# Designing a minibinder against prostaglandin E synthase 2

The target was prostaglandin E synthase 2 from asterids.

Target sequence: MAMYFVSTKLKKKHNITDERAALYEAAETWVDALKGREFLGGAKPNLADLAVYGVLRPIRYLKSGRDMVERTRIGDWYADADA

Starting binder: MSEKELEEALEIIKKIAPRLMKIVHKLLKEEAGLIYAYEKVEMNGYIAEVLLGKEKGVLVVYKKDSGEIIAEVEVDLSDDN

Here is the predicted structure of the unmutated complex.
Amino acid sequence: MAMYFVSTKLKKKHNITDERAALYEAAETWVDALKGREFLGGAKPNLADLAVYGVLRPIRYLKSGRDMVERTRIGDWYADADA
Amino acid sequence: MSEKELEEALEIIKKIAPRLMKIVHKLLKEEAGLIYAYEKVEMNGYIAEVLLGKEKGVLVVYKKDSGEIIAEVEVDLSDDN
């Protein structure tokens, strides 16, 4: 009982962790959709690359956004899109 | 861009962008205390604008030269926890 309550309380206290996990999952899903291509549009970005890049830019200086770029496979795509 | 490539891009934008916009909005709020964000990015004559407000987010992709809207996605941000 007490261990269950403490675990539940800690999980609620770290709501930020849940959204960081959601970000990383979404980033990996996006990279999976690339299927090894540099961009979704192949050698050049298409409109989906543009849209996704635009949605992700607001968090570029947040710890979660920096960690996403540094620690997930999306970082290579993001760096190429930023160019 | 071929018509086939355009249709595929639009489907992906509509499928993926709303979830990403909600995630980004919540992270900005939780990590920085920001409730508004605006981005404008340009590629090959197209522009994507992203506006994240308190209750609503909008992503618009359009041609720079004509202003023709190619895609528009609106998301409800008012229910974020």
């Amino acid at each position: 009982m007490a261990m269950y309550f403490v675990s539940t309380k800690l999980k609620k206290k770290h709501n930020i962790t849940d959204e960081r996990a959601a970000l990383y999952e979404a980033a990996e899903t996006w990279v999976d959709a690339l299927k090894g291509r540099e961009f979704l549009g192949g050698a050049k970005p298409n409109l989906a690359d543009l849209a996704v890049y635009g949605v992700l830019r607001p968090i570029r200086y947040l710890k979660s956004g920096r960690d996403m770029v540094e620690r997930t496979r999306i970082g290579d795509w993001y760096a190429d899109a930023d160019a | 861009m071929s018509e086939k490539e355009l249709e595929e891009a639009l489907e992906i934008i509509k499928k993926i962008a709303p979830r990403l916009m909600k995630i980004v909005h919540k992270l900005l709020k939780e990590e920085a205390g920001l409730i508004y964000a605006y981005e404008k990015v340009e590629m090959n004559g197209y522009i994507a604008e992203v506006l994240l407000g308190k209750e609503k987010g909008v992503l618009v992709v359009y041609k720079k030269d004509s202003g023709e809207i190619i895609a528009e996605v609106e998301v409800d941000l008012s229910d974020d926890n």

All structures and outcomes here were computed rather than measured, and real binding may differ.

## Variant 1: K14→N, K22→R, H25→K

These swaps lay in the binder's first helix, at positions with no steady target contact. The variant was predicted to bind more tightly and became the best design so far. The new side chains also stayed clear of the target, although the binder's loop residue N44 gained a hydrogen bond to the backbone of target P45. Any benefit was probably indirect.

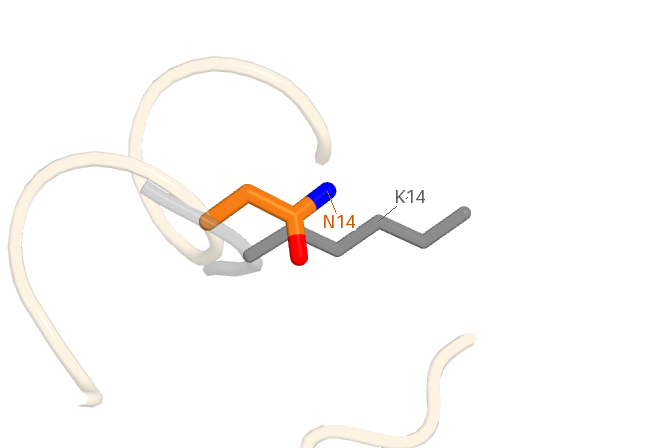
K14→N, with no target residue near enough to draw; close-ups show old side chains in gray, new ones in orange and target residues in blue. Only one of the repeated predictions is pictured each time, with dashes for its possible hydrogen bonds; the description keeps to bonds found in a majority of the models.

## Variant 2: R19→G, I23→Q, E31→L, N44→T

In the helix, R19 formed a salt bridge with target E25, and I23 lay against target A22 and L23. E31 paired with the target's R20 and hydrogen-bonded to its S64 and the backbone of K63 and S64, while N44 bonded to target P45. Predicted binding was much weaker, and the swaps were dropped. All these polar links vanished, as did the L23 contact. Leucine cannot replace a carboxylate's hydrogen bonds, and glycine tends to destabilize helices, so several causes were plausible.

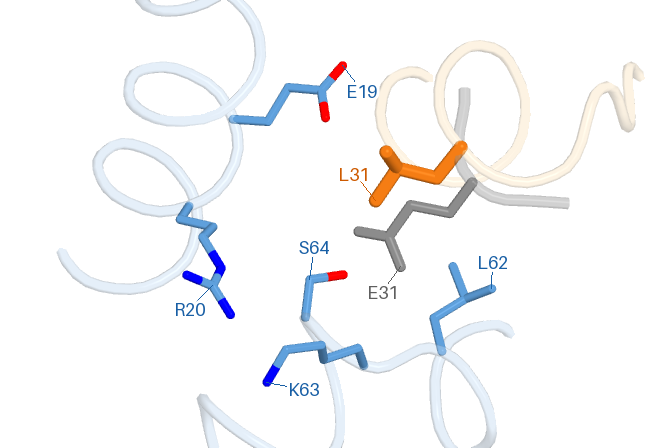
E31→L beside target R20, L62, K63 and S64.

## Variant 3: K26→R, E30→K, E72→R

On the helix, K26 formed a salt bridge with target E19 and E30 grazed target I16. E72, in the fourth strand, had no steady contact. The variant was predicted to bind about as tightly as the best design so far and was not kept. R26 still touched E19, but the salt bridge passed to K30, and N44 lost its hydrogen bond. Gains and losses may have cancelled.

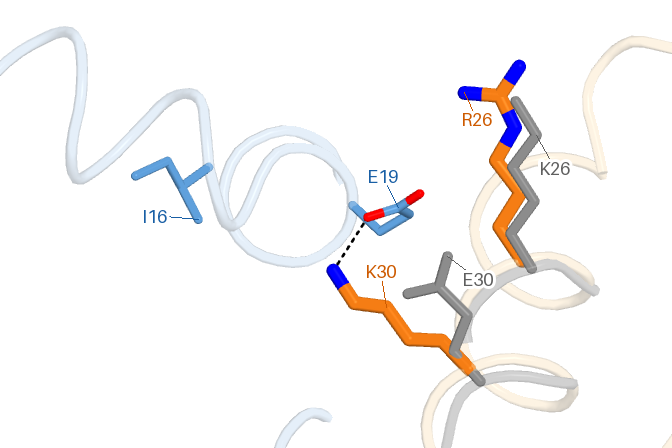
E30→K and K26→R near target I16 and E19.

## Variant 4: I12→M, I16→V, M21→Y

Along the helix, I12 touched the target's W30 and L40, I16 its W30, and M21 its V55. Predicted binding hardly changed, and the swaps were set aside. M12 additionally reached target A48, the shorter V16 lost W30, and Y21 stayed on V55. This greasy surface apparently tolerated some reshuffling of hydrophobic side chains.

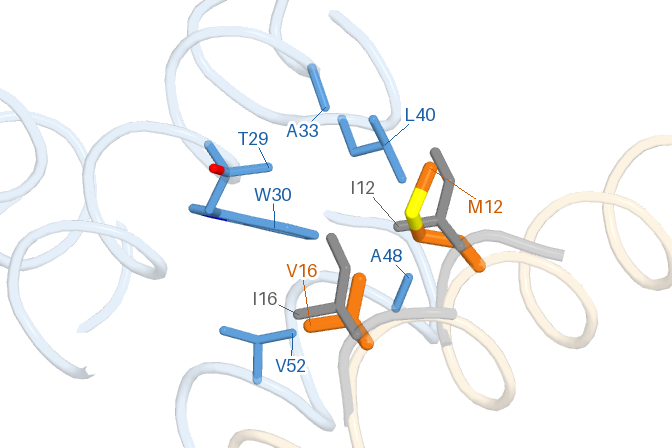
I12→M and I16→V near target W30, L40, A48 and V52.

## Variant 5: A9→E

The small helix residue A9 rested against target L47. With glutamate there, the binder was predicted to bind more tightly, and the swap was carried forward. E9 kept that contact, reached target N46 and hydrogen-bonded to the L47 backbone. The likely reason was that a longer, polar side chain could satisfy a backbone group that alanine's methyl could not.

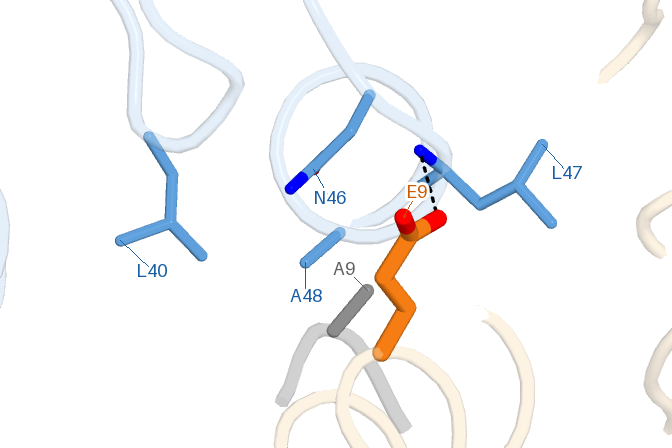
A9→E beside target N46, L47 and A48.

## Variant 6: E72→R

This swap reversed the charge of a fourth-strand residue that had no steady target contact. Predicted binding stayed about the same, so E72 remained. Arginine made no contact either, suggesting that charge here mattered little on its own.

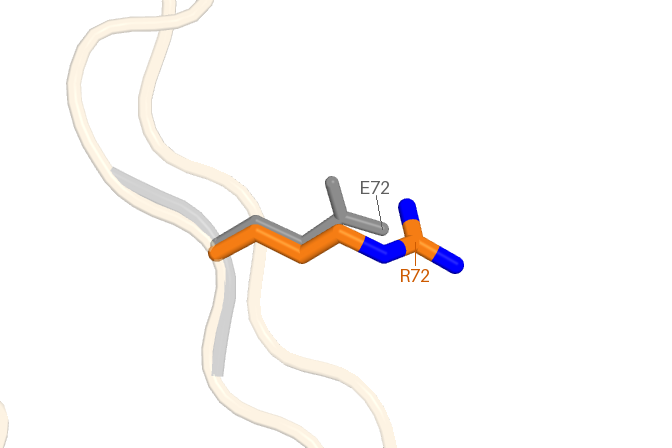
E72→R, with no target residue near enough to draw.

## Variant 7: V24→L, V41→E, Y46→M

Helix residue V24 touched the target's V55, P58 and I59. In the sheet, V41 lay against target L50 and Y53, and Y46 against target L47. The variant was predicted to bind no more tightly or weakly and was not adopted. L24 traded P58 for L56, E41 gave up L50 but formed a salt bridge with target R57, and M46 added L50. The new interactions may simply have replaced the old.

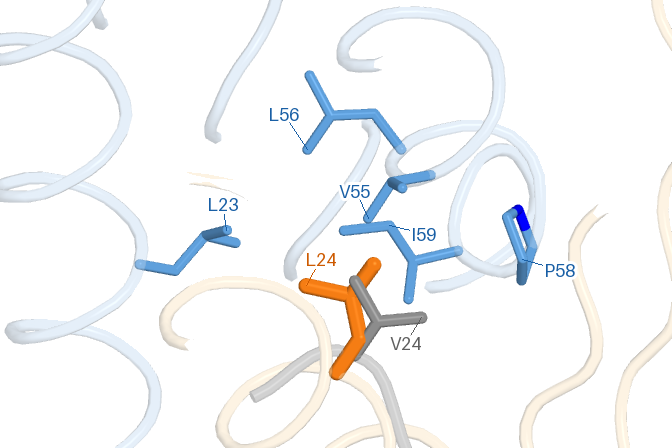
V24→L among target V55, L56, P58 and I59.

## Variant 8: K26→H, M43→I, A48→F, L59→I

Helix residue K26 touched target E19. In the sheet, M43 reached the target's P45, L50, Y53 and A81, A48 met its L50, and L59 its A51. This combination was predicted to bind far more weakly and was discarded. H26 hydrogen-bonded to E19, but I43 retained only L50, F48 shifted to A51, and I59 merely brushed target V55. Branching and added bulk probably spoiled the sheet's fit, though no swap was isolated.

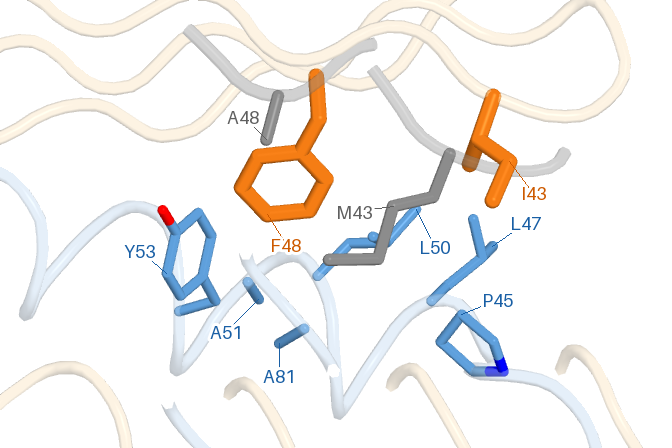
M43→I and A48→F near target P45, L50, A51, Y53 and A81.

## Variant 9: L6→V, V24→F, E31→H

Within the helix, L6 grazed target L47, V24 sat against target V55, P58 and I59, and E31 bonded to target R20, K63 and S64. Predicted binding weakened sharply, and none of the swaps was kept. V6 lost contact, F24 touched only I59, and H31 only target L62. Phenylalanine may have been too large where leucine had fitted, and E31's polar network was lost again, as in variant 2.

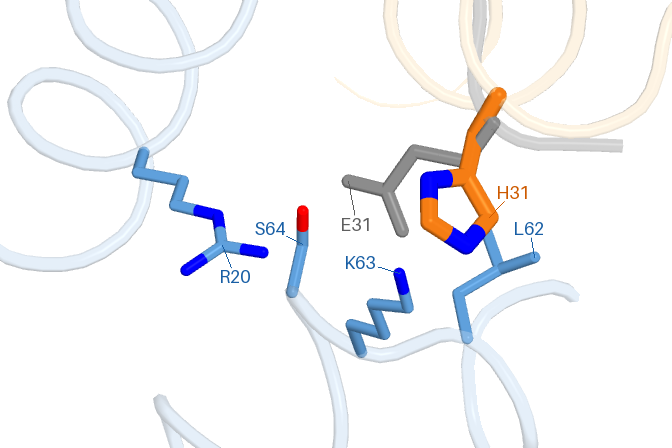
E31→H beside target R20, L62, K63 and S64.

## Variant 10: E39→P

E39, in the first strand, touched target P58 and formed salt bridges with target R57 and R60. The variant was predicted to bind about equally well and was not retained. Proline kept only the P58 contact. The bridges apparently contributed little, perhaps because water competes well for exposed charges.

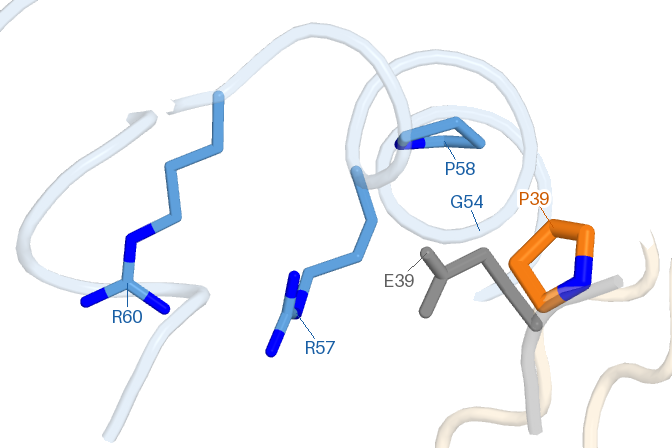
E39→P near target R57, P58 and R60.

## Variant 11: E9→Q, K26→R, E30→K, E72→R

E9 hydrogen-bonded to the backbone of target L47, K26 touched target E19, E30 grazed target I16 and E19, and E72 had no contact. Together, the swaps were predicted to tighten binding, giving a new best design so far. Q9 preserved the hydrogen bond without a charge, R26 stayed against E19, and K30 formed a salt bridge with it. Removing negative charge may have suited the acidic E19. However, the last three swaps had made no difference in variant 3, so Q9 or the combination may have mattered.

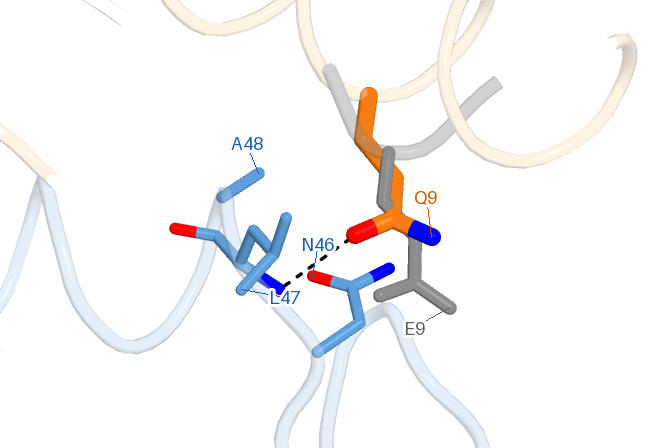
E9→Q beside target N46, L47 and A48.

## Variant 12: R26→Y, L27→K, I47→S

On the helix, R26 touched target E19, and L27 nestled among the target's E19, R20, L23, I59 and S64. I47, in the second strand, grazed target L50. The variant was predicted to bind much more weakly and was dropped. Y26 and S47 kept similar contacts, while K27 hydrogen-bonded to the E19 backbone but lost R20 and I59. A charge in this partly hydrophobic pocket was a plausible cost. The binder's M43 also lost target Y53 and A81.

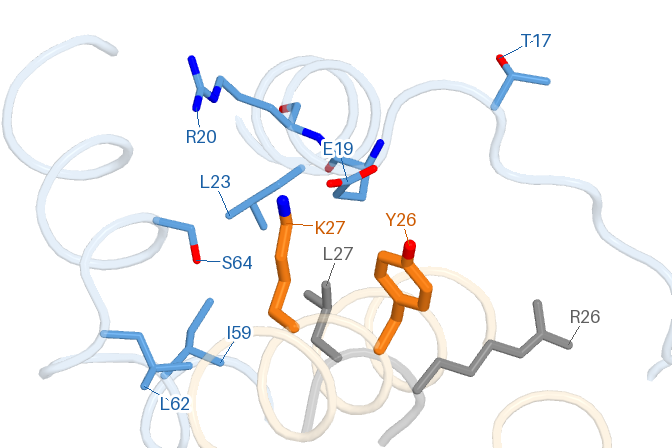
L27→K and R26→Y near target E19, R20, L23, I59 and S64.

## Variant 13: I13→R, R19→Y, K30→E, E39→Q

Helix residue I13 covered target L47, A48 and A51. The binder's R19, K30 and E39 formed salt bridges with target E25, E19 and R57/R60, respectively. Weaker binding was predicted, so the swaps were not kept. R13 lost the hydrophobic patch, Y19 moved to target L10 and I16, E30 placed a like charge near E19, and Q39 touched R57 without a bridge. Given variant 10, the helix swaps were the likelier causes.

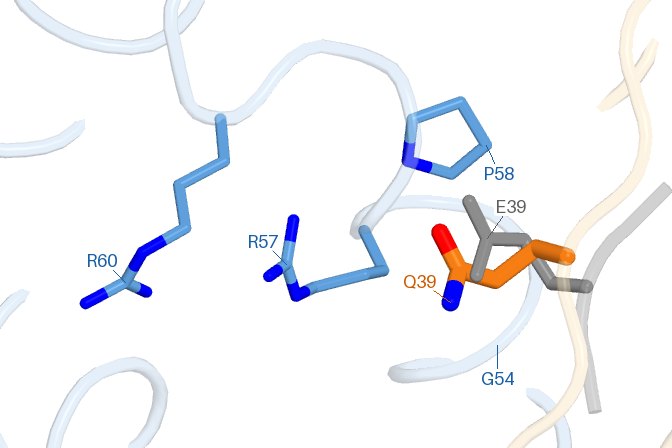
E39→Q near target R57, P58 and R60.

## Variant 14: M43→L

M43, in the first strand, touched the target's P45, L50, Y53 and A81. This single swap was predicted to weaken binding greatly and was discarded. Leucine kept P45 and L50 and added target N46, but lost Y53 and A81, while the neighboring N44 lost its hydrogen bond. As with isoleucine in variant 8, a branched side chain seemed unable to match methionine's flexible reach.

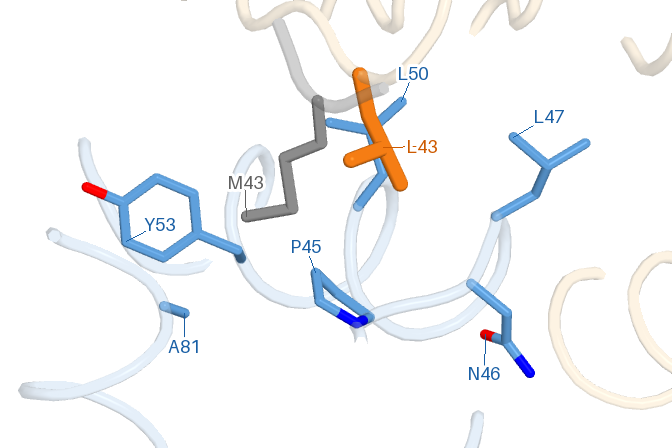
M43→L among target P45, N46, L50, Y53 and A81.

## Variant 15: E42→V

E42, also in the first strand, only skimmed target L50. The variant was predicted to bind more weakly, and E42 stayed. Valine made no steady contact, and the adjacent M43 again lost target Y53 and A81. The swap may therefore have acted by repositioning its neighbor.

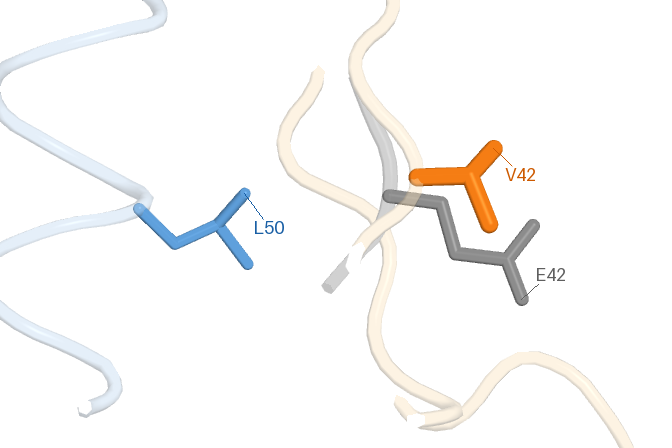
E42→V near target L50.

## Variant 16: R19→Y, M21→I, V41→S, A48→F

In the helix, R19 paired with target E25 and M21 touched target V55. In the sheet, V41 met the target's L50, Y53, G54 and R57, and A48 its L50. Predicted binding was weaker, and the swaps were not adopted. Y19 lost the salt bridge and S41 all steady contact, whereas I21 kept V55 and F48 added target A51. Those losses, or crowding by phenylalanine, could explain the result.

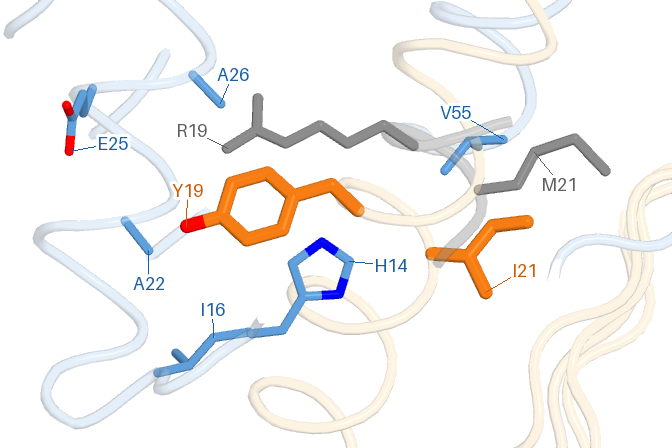
R19→Y and M21→I near target A22, E25 and V55.

## What the target wants from a binder

The best design overall was variant 11, which carried A9→Q, K14→N, K22→R, H25→K, K26→R, E30→K and E72→R. It was predicted to bind far more tightly than the starting binder, with a confidently modelled interface.

Final binder: MSEKELEEQLEIINKIAPRLMRIVKRLLKKEAGLIYAYEKVEMNGYIAEVLLGKEKGVLVVYKKDSGEIIARVEVDLSDDN

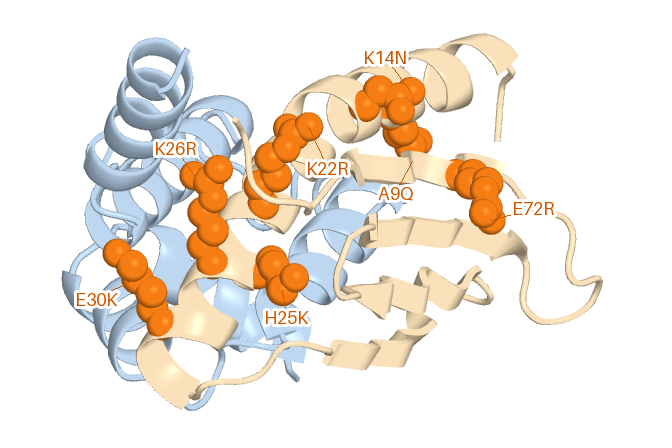
The final complex, with the target pale blue, the binder pale orange and side chains that differ from the start as orange spheres.

The predictions favored a hydrophobic core with polar anchors at its edges. Single swaps gave the clearest evidence: a longer hydrogen-bonding side chain at binder position 9, reaching the backbone of target L47, and methionine at 43, reaching target Y53 and A81, with E42 retained beside it.

Combined swaps suggested keeping aliphatic side chains at binder positions 13, 24 and 27, against the target's L47, A51, V55 and I59, and a small one at 48. They also favored binder E31 bonded to target K63 and S64, binder R19 facing target E25, and positive charge near target E19. Binder positions 39 and 72 appeared tolerant.

The predictions argued against branched side chains at binder position 43 and, less certainly, against aromatic bulk at 24 or 48, charges at 13 or 27, serine at 41 and any loss of E31's hydrogen bonds.